# Minibinder design against a DUF4258 domain-containing protein

The target is a DUF4258 domain-containing protein from an unclassified Pannonibacter.

Target sequence: MRPLPTVVDVSDHAVLRWLERVHGIDVAAIRAMIGGDVAAGAAYGASAVRLGQVRYHLTRRAEQIGAPGVVVVATVTVQVRDRRRPS

Starting binder sequence: QYDFDEEDVEWIYPIGDNVYLAAEVDEDEEEDRIVVRFYLEEYNPNTGSYYDRYDPEVIGAFTFDPDDDDEEDEESLRRLINEAIEAAEALLQ

Backbone model:
């Protein structure tokens, strides 16, 4: 007679759509901006590109014979201020 | 004196022409760990971006358990920074 609590798992896609549709964030513009930020570094062969405090981490799709190489921005890290020390 | 925002634990040190050693501190809340990663980067003034030249494991990436006694964390970080600088200088010649 003990009901288990319902676990809610929110997908990344749902968060992205919520930011786009509910919060009004222009996701297409952000995608283009990130692509622009990394394009030269991707052509350079970098595995990470840092612009200011934003670091884009790149991976390359394996062996694309006869096609331009595909570089994926796999994740983004941002070093934010330590919020445990408010001033 | 560190040239970037002091409130970020990010740190950068010039190694050579347009080449820098950068450090990032990341908090892995899922595992309750702190990771310090060092990147050897080349600055491109045309894009304003830094491109890594080596995987951070070549320079160093270190994990601290925040549950451990942290009275030595500042001394340990300083030692790690000096080791990373020496490694970066060796990689450049």
């Amino acid at each position: 007679m003990r009901p288990l609590p319902t676990v809610v798992d929110v997908s990344d896609h749902a968060v992205l759509r919520w930011l786009e549709r509910v919060h009004g964030i222009d996701v297409a513009a952000i995608r283009a901006m990130i692509g622009g930020d990394v394009a030269a570094g991707a052509a350079y062969g970098a595995s990470a590109v840092r612009l200011g405090q934003v670091r884009y981490h790149l991976t390359r799709r394996a062996e694309q014979i006869g096609a331009p190489g595909v570089v994926v921005v796999a994740t983004v890290t941002v070093q934010v201020r330590d919020r445990r020390r408010p001033s | 004196q560190y040239d970037f925002d002091e409130e970020d634990v990010e740190w950068i040190y010039p190694i050579g022409d347009n080449v820098y050693l950068a450090a990032e501190v990341d908090e892995d809340e899922e595992e309750d760990r702190i990771v310090v990663r060092f990147y050897l980067e080349e600055y491109n003034p045309n894009t304003g971006s830094y491109y890594d030249r080596y995987d951070p494991e070549v320079i160093g990436a270190f994990t601290f358990d925040p549950d451990d006694d942290d009275e030595e964390d500042e001394e340990s970080l300083r030692r790690l920074i000096n080791e990373a600088i020496e490694a970066a200088e060796a990689l450049l010649q």

All structures and binding changes come from a computer model's view of each variant, not from measurement.

## 1. Position 27

Aspartate in place of binder Glu27 leaves predicted binding about the same. Neither side chain makes a stable target contact from this spot on strand 2, although the pose shifts. The starting design remains the current lead.

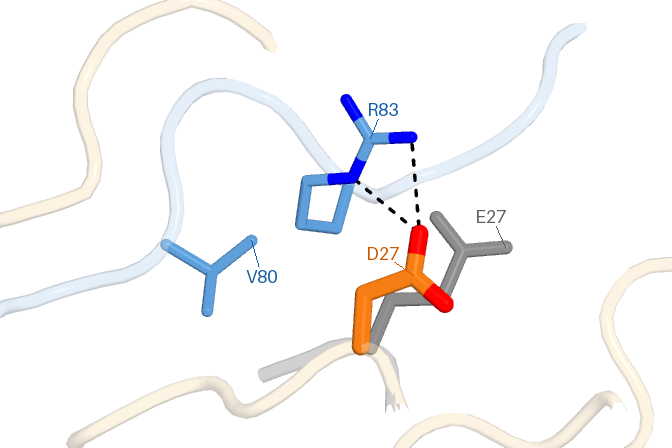
Aspartate (orange) in place of Glu27 (gray, old binder overlaid on the new pose), with target Val80 and Arg83 (blue). Dashes in these pictures mark polar contacts in a single prediction; the description keeps to bonds found in a majority of the models.

## 2. Position 44

Histidine in place of binder Asn44 is predicted to boost binding. The asparagine, on strand 3, has no lasting contact, whereas histidine rests against target Tyr44, probably offering that aromatic ring a broader surface. This mutant becomes the current lead.

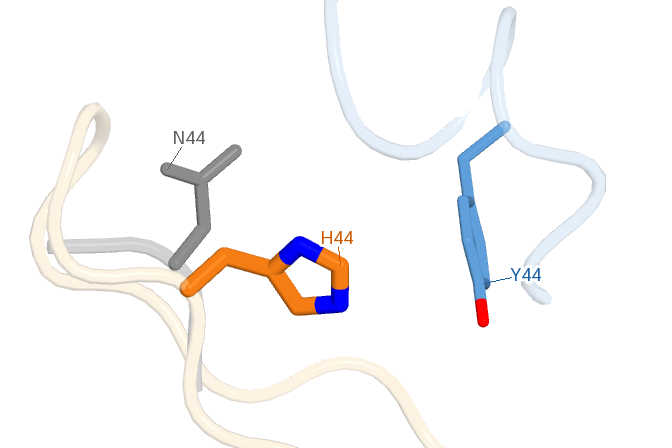
Histidine in place of Asn44, with target Tyr44.

## 3. Positions 9, 34 and 42

With serine in place of Val9, valine in place of Ile34 and isoleucine in place of Glu42, the mutant is a poorer predicted binder. It cannot be placed reliably on the target. Binder Val9 (loop) and Ile34 (strand 3) have little contact to lose, so suspicion falls on strand 3's Glu42, whose hydrogen bond to target Tyr44 isoleucine cannot make. The substitutions are dropped.

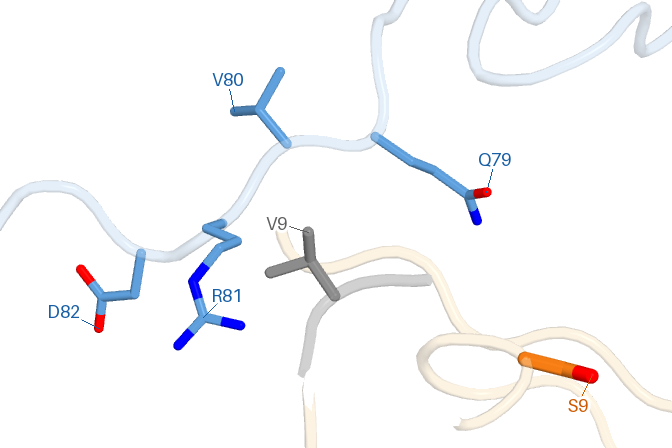
Serine in place of Val9, overlaid on the earlier pose, with target Gln79 to Asp82.

## 4. Positions 9, 10 and 52

The binder takes serine in place of Val9, glycine in place of Glu10 and serine in place of Asp52, and the predicted effect is positive. Loop positions 9 and 10 only graze the target, before and after, though nearby Trp11 now meets target Arg81. On strand 4, Asp52's side-chain hydrogen bonds disappear, while backbone pairing extends from target Ala48 to Ser47. A smaller residue may let the strands align better, but its contribution is not isolated. All three substitutions carry forward.

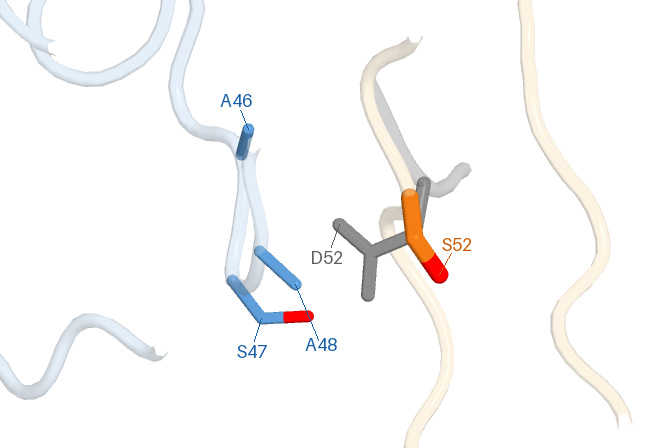
Serine in place of Asp52, with target Ala46, Ser47 and Ala48.

## 5. Positions 22, 41 and 50

Glutamine in place of binder Ala22, proline in place of Glu41 and leucine in place of Tyr50 are predicted to diminish binding sharply. No dependable pose emerges. In the current lead, Ala22 (strand 2) hardly reaches the target, Glu41 (strand 3) forms salt bridges with target Arg50 and Arg55, and Tyr50 (strand 4) lies against that same Arg50. Proline removes a charge and may distort the strand. The mutant is discarded.

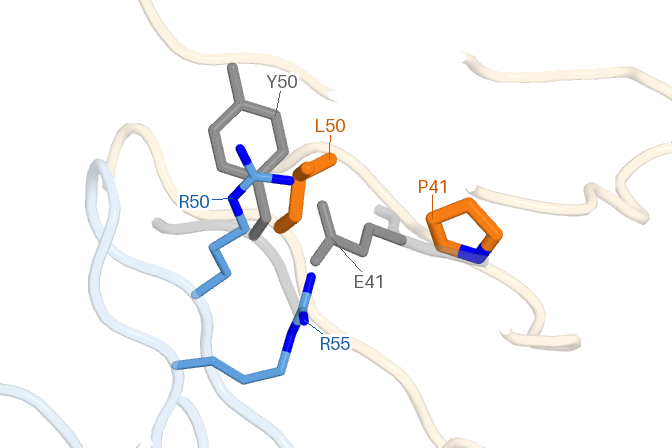
Leucine in place of Tyr50 and proline in place of Glu41, with target Arg50 and Arg55.

## 6. Position 24

Glutamine in place of binder Glu24 has a neutral predicted effect. This strand 2 residue trades its salt bridge with target Arg55 for a hydrogen bond and still bonds to target Thr77, suggesting that the charge is dispensable. The current lead stands.

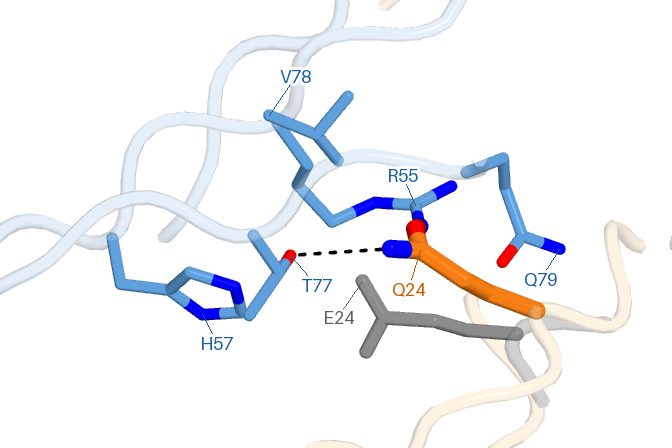
Glutamine in place of Glu24, with target Arg55 and Thr77.

## 7. Position 25

Arginine in place of binder Val25 makes little difference to predicted binding. Valine has no consistent contact, while arginine reaches from strand 2 to form a salt bridge with target Asp82. That gain may be offset because binder Asp5 comes close to the same negative charge and binder Trp11 leaves target Arg81. Valine stays.

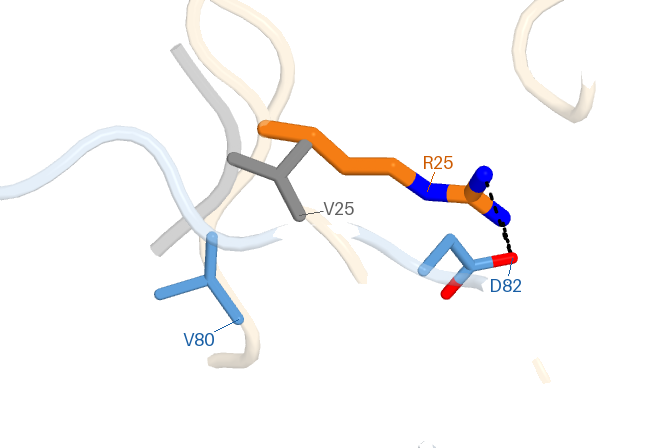
Arginine in place of Val25, with target Val80 and Asp82.

## 8. Positions 16, 51 and 53

Glutamate in place of Gly16, phenylalanine in place of Tyr51 and isoleucine in place of Arg53 give a better predicted binder. Position 16, on strand 1, stays out of the interface. On strand 4, Phe51 keeps tyrosine's contacts with target Gly41, Tyr44, Ala46 and Val49 and adds Ala40. In the next loop, Ile53 covers target Ala46 as well as Tyr44. This largely nonpolar patch plausibly suits the more hydrophobic pair, and all three substitutions join the current lead.

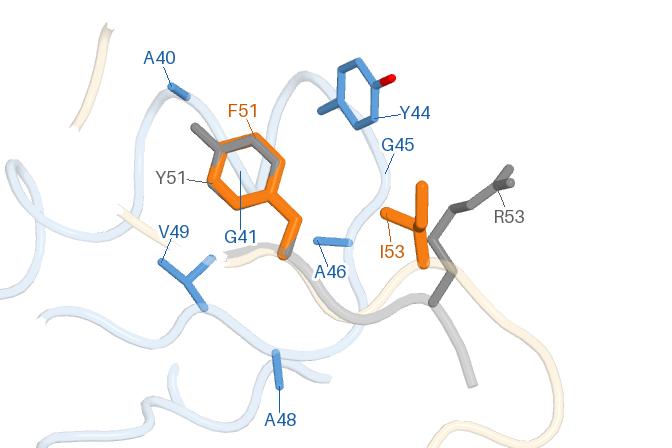
Phenylalanine in place of Tyr51 and isoleucine in place of Arg53, with target Ala40, Tyr44, Ala46 and Val49.

## 9. Positions 24, 39 and 41

For arginine in place of binder Glu24, phenylalanine in place of Tyr39 and aspartate in place of Glu41, the predicted effect is strongly negative. On strand 3, Phe39 still contacts target Arg55 and His57, and Asp41 retains the salt bridges. Arg24, however, engages target Val78 instead of Arg55, perhaps repelled by the like charge. The pose shifts, and binder Ile53 leaves the nonpolar patch. Nothing is kept.

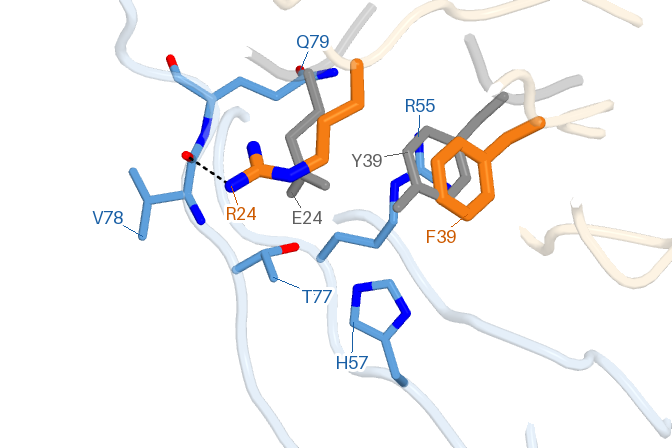
Arginine in place of Glu24 and phenylalanine in place of Tyr39, with target Arg55, His57 and Val78.

## 10. Positions 6, 42 and 50

With arginine in place of Glu6, leucine in place of Glu42 and glutamine in place of Tyr50, the mutant is a far poorer predicted binder. Its placement is too uncertain to interpret. Loop residue Glu6 only brushes target Arg81, so likelier causes are losing Glu42's hydrogen bond to target Tyr44 or Tyr50's ring against target Arg50. The current lead is unchanged.

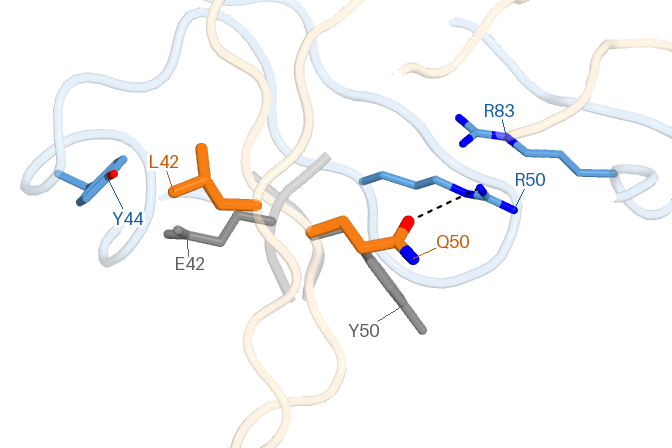
Glutamine in place of Tyr50 and leucine in place of Glu42, with target Tyr44, Arg50 and Arg83.

## 11. Positions 24, 34 and 64

Glutamine in place of binder Glu24 and tyrosine in place of both Ile34 and Phe64 are predicted to boost binding. Gln24 hydrogen-bonds to target Arg55 and Thr77, and the larger Tyr34 reaches target Val80. Position 64, on strand 5, shows no steady contact. In the shifted pose, binder Val25's backbone bonds to target Gln79 and Val80. Since Gln24 alone is neutral in mutant 6, the tyrosines or the combination may be responsible. This becomes the current lead.

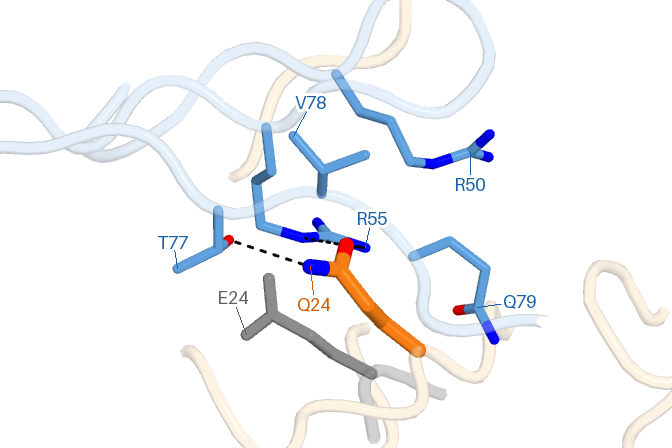
Glutamine in place of Glu24, with target Arg55, Thr77 and Gln79.

## 12. Position 57

Leucine in place of binder Glu57 has a negative predicted effect. This loop position loses its hydrogen bond to target Ser47 and finds no replacement. The pose also moves, breaking binder Val25's backbone pairing with target Val80, so the polar contact may help orient the binder. Glutamate stays.

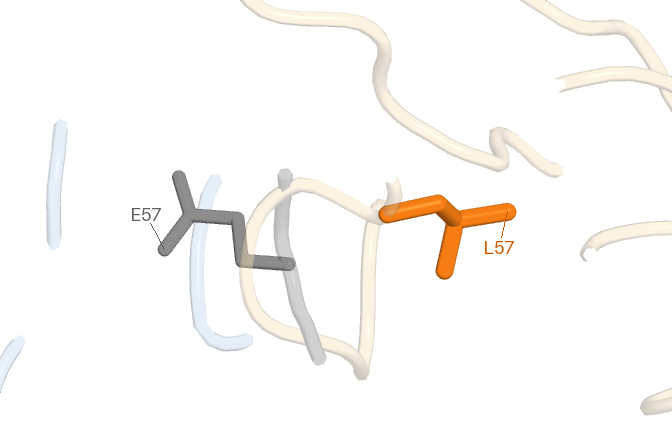
Leucine in place of Glu57, with the old binder overlaid on the new pose and no target residue near enough to draw.

## 13. Position 25

Arginine in place of Val25 yields a better predicted binder. It preserves the backbone bonds to target Gln79 and Val80, adds a hydrogen bond to Val80's backbone and leans on target Asp82. Binder Glu27 also meets Val80, and binder Tyr34 bonds to target Arg83's backbone. The contrast with mutant 7 suggests that arginine helps once strand 2 is paired with the target. It is carried forward.

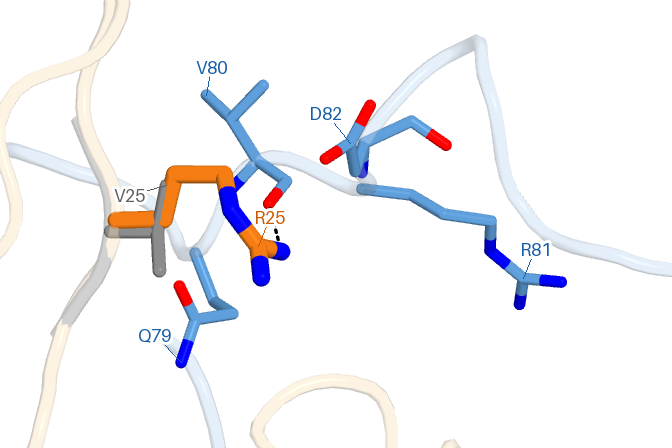
Arginine in place of Val25, with target Gln79 to Asp82.

## 14. Position 57

With lysine in place of binder Glu57, predicted binding holds level. Lysine gives up the hydrogen bond to target Ser47 but lies against it and bonds to target His57. Either charge seems acceptable if a polar contact remains. The current lead keeps glutamate.

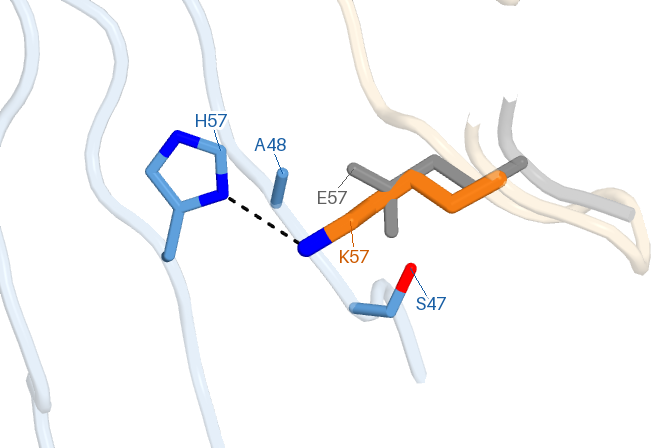
Lysine in place of Glu57, with target Ser47, Ala48 and His57.

## 15. Position 24

Methionine in place of binder Gln24 is predicted to diminish binding. It touches target Arg50 and Gln79 but lacks the polar bonds to target Arg55 and Thr77 that glutamine and glutamate make. Nonpolar contact apparently cannot replace them, and glutamine stays.

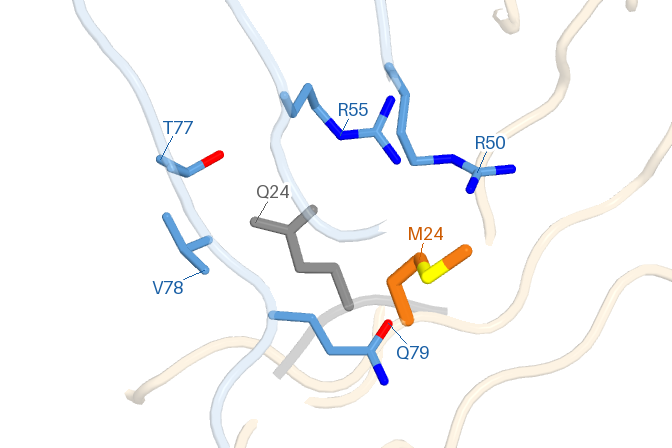
Methionine in place of Gln24, with target Arg50, Arg55, Thr77 and Gln79.

## 16. Position 41

Arginine in place of Glu41 makes a much poorer predicted binder. No reliable complex is modelled. The likely reason is that a positive charge replaces the acid bridging target Arg50 and Arg55, turning attraction into repulsion. The substitution is dropped.

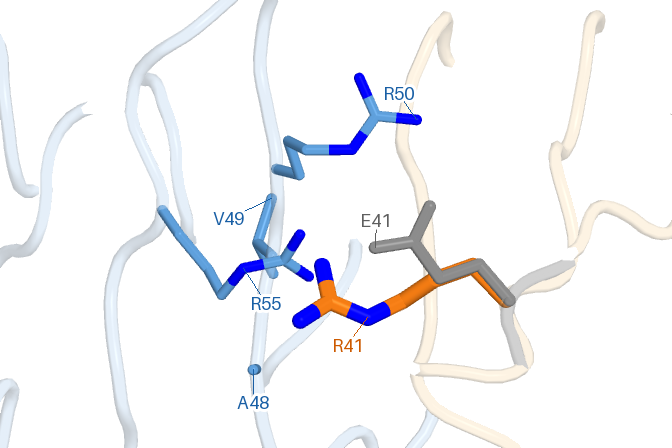
Arginine in place of Glu41, overlaid on the earlier pose, with target Arg50 and Arg55.

## 17. Positions 7, 52 and 57

Tyrosine in place of binder Glu7, tryptophan in place of Ser52 and asparagine in place of Glu57 have a large negative predicted effect. The pose is unresolved. Bulky tryptophan may disrupt backbone pairing with target Ser47 and Ala48, though the loop contacts of Glu7 with target Gln53 and Glu57 with target Ser47 could also suffer. The current lead stands.

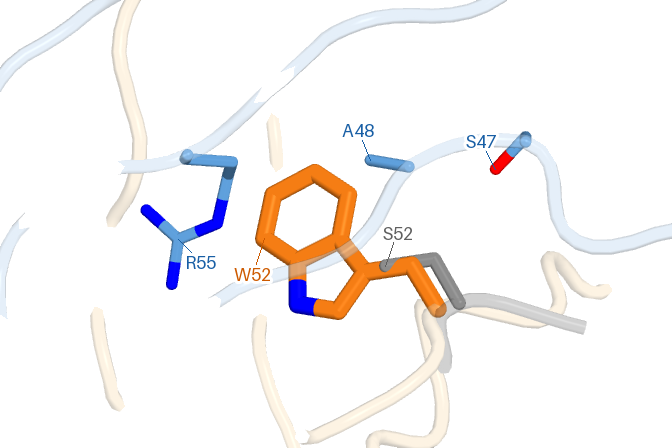
Tryptophan in place of Ser52, with target Ser47, Ala48 and Arg55.

## 18. Positions 7, 50 and 52

The mutant with asparagine in place of Glu7, phenylalanine in place of Tyr50 and glutamate in place of Ser52 is a poorer predicted binder. Contacts at positions 50 and 52 are unchanged and do not explain this. The losses lie elsewhere: binder residues 7, 53 and 57 let go of target Gln53, Ala46 and Ser47, respectively. The mutant is set aside.

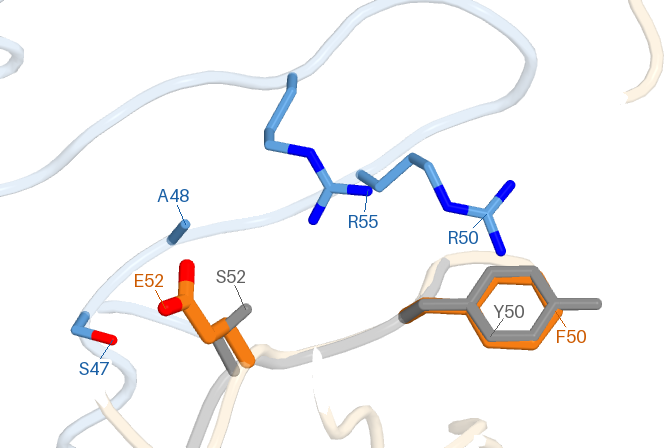
Glutamate in place of Ser52 and phenylalanine in place of Tyr50, with target Ser47, Ala48 and Arg50.

## 19. Positions 41, 53 and 57

Tyrosine in place of binder Glu41 and valine in place of both Ile53 and Glu57 are predicted to diminish binding greatly. Val53 keeps isoleucine's contacts, but Val57 only skims target Ser47. Tyr41 rests on target Arg50 without salt bridges, and binder Gln24 loses its hydrogen bonds to target Arg55 and Thr77. Disruption of this polar network probably explains the result, and nothing carries forward.

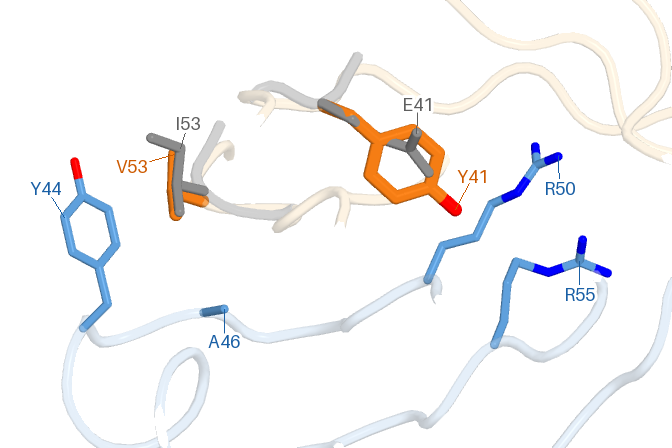
Valine in place of Ile53 and tyrosine in place of Glu41, with target Tyr44, Ala46, Arg50 and Arg55.

## What the target wants from a binder

The best design overall is mutant 13, a far better predicted binder than the start. It carries Ser9, Gly10, Glu16, Gln24, Arg25, Tyr34, His44, Phe51, Ser52, Ile53 and Tyr64.

Final binder sequence: QYDFDEEDSGWIYPIEDNVYLAAQRDEDEEEDRYVVRFYLEEYHPNTGSYFSIYDPEVIGAFTYDPDDDDEEDEESLRRLINEAIEAAEALLQ

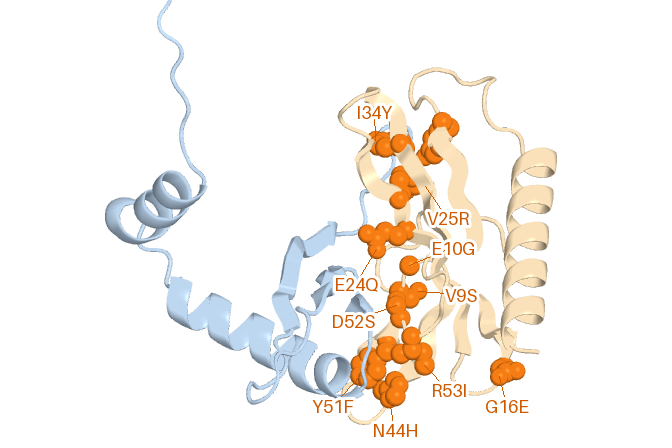
The final complex, with the target pale blue, the binder pale orange and side chains that differ from the start as orange spheres.

The predictions favor backbone pairing at two sites: binder positions 50 and 52 with target Ser47, Ala48 and Arg50, and binder position 25 with target Val80. Tyr50 and a small Ser52 appear to suit the first. At the second, Arg25 helps once pairing is established, with Tyr34 alongside.

For target Arg50 and Arg55, they favor glutamate at binder position 41 and a hydrogen-bonding glutamine or glutamate at 24. For the nonpolar patch around target Tyr44, they favor binder His44 and probably hydrophobic Phe51 and Ile53, with Glu42 supplying a hydrogen bond. Binder position 57 does best with a long polar side chain of either charge.

The clearest things to avoid in the binder are a positive charge at 41 and nonpolar side chains at 24 or 57. Every other replacement tried at 41 also fares poorly, as do arginine at 24, aliphatic residues at 42, nonaromatic residues at 50 and larger residues at 52, although that evidence comes only from combined substitutions.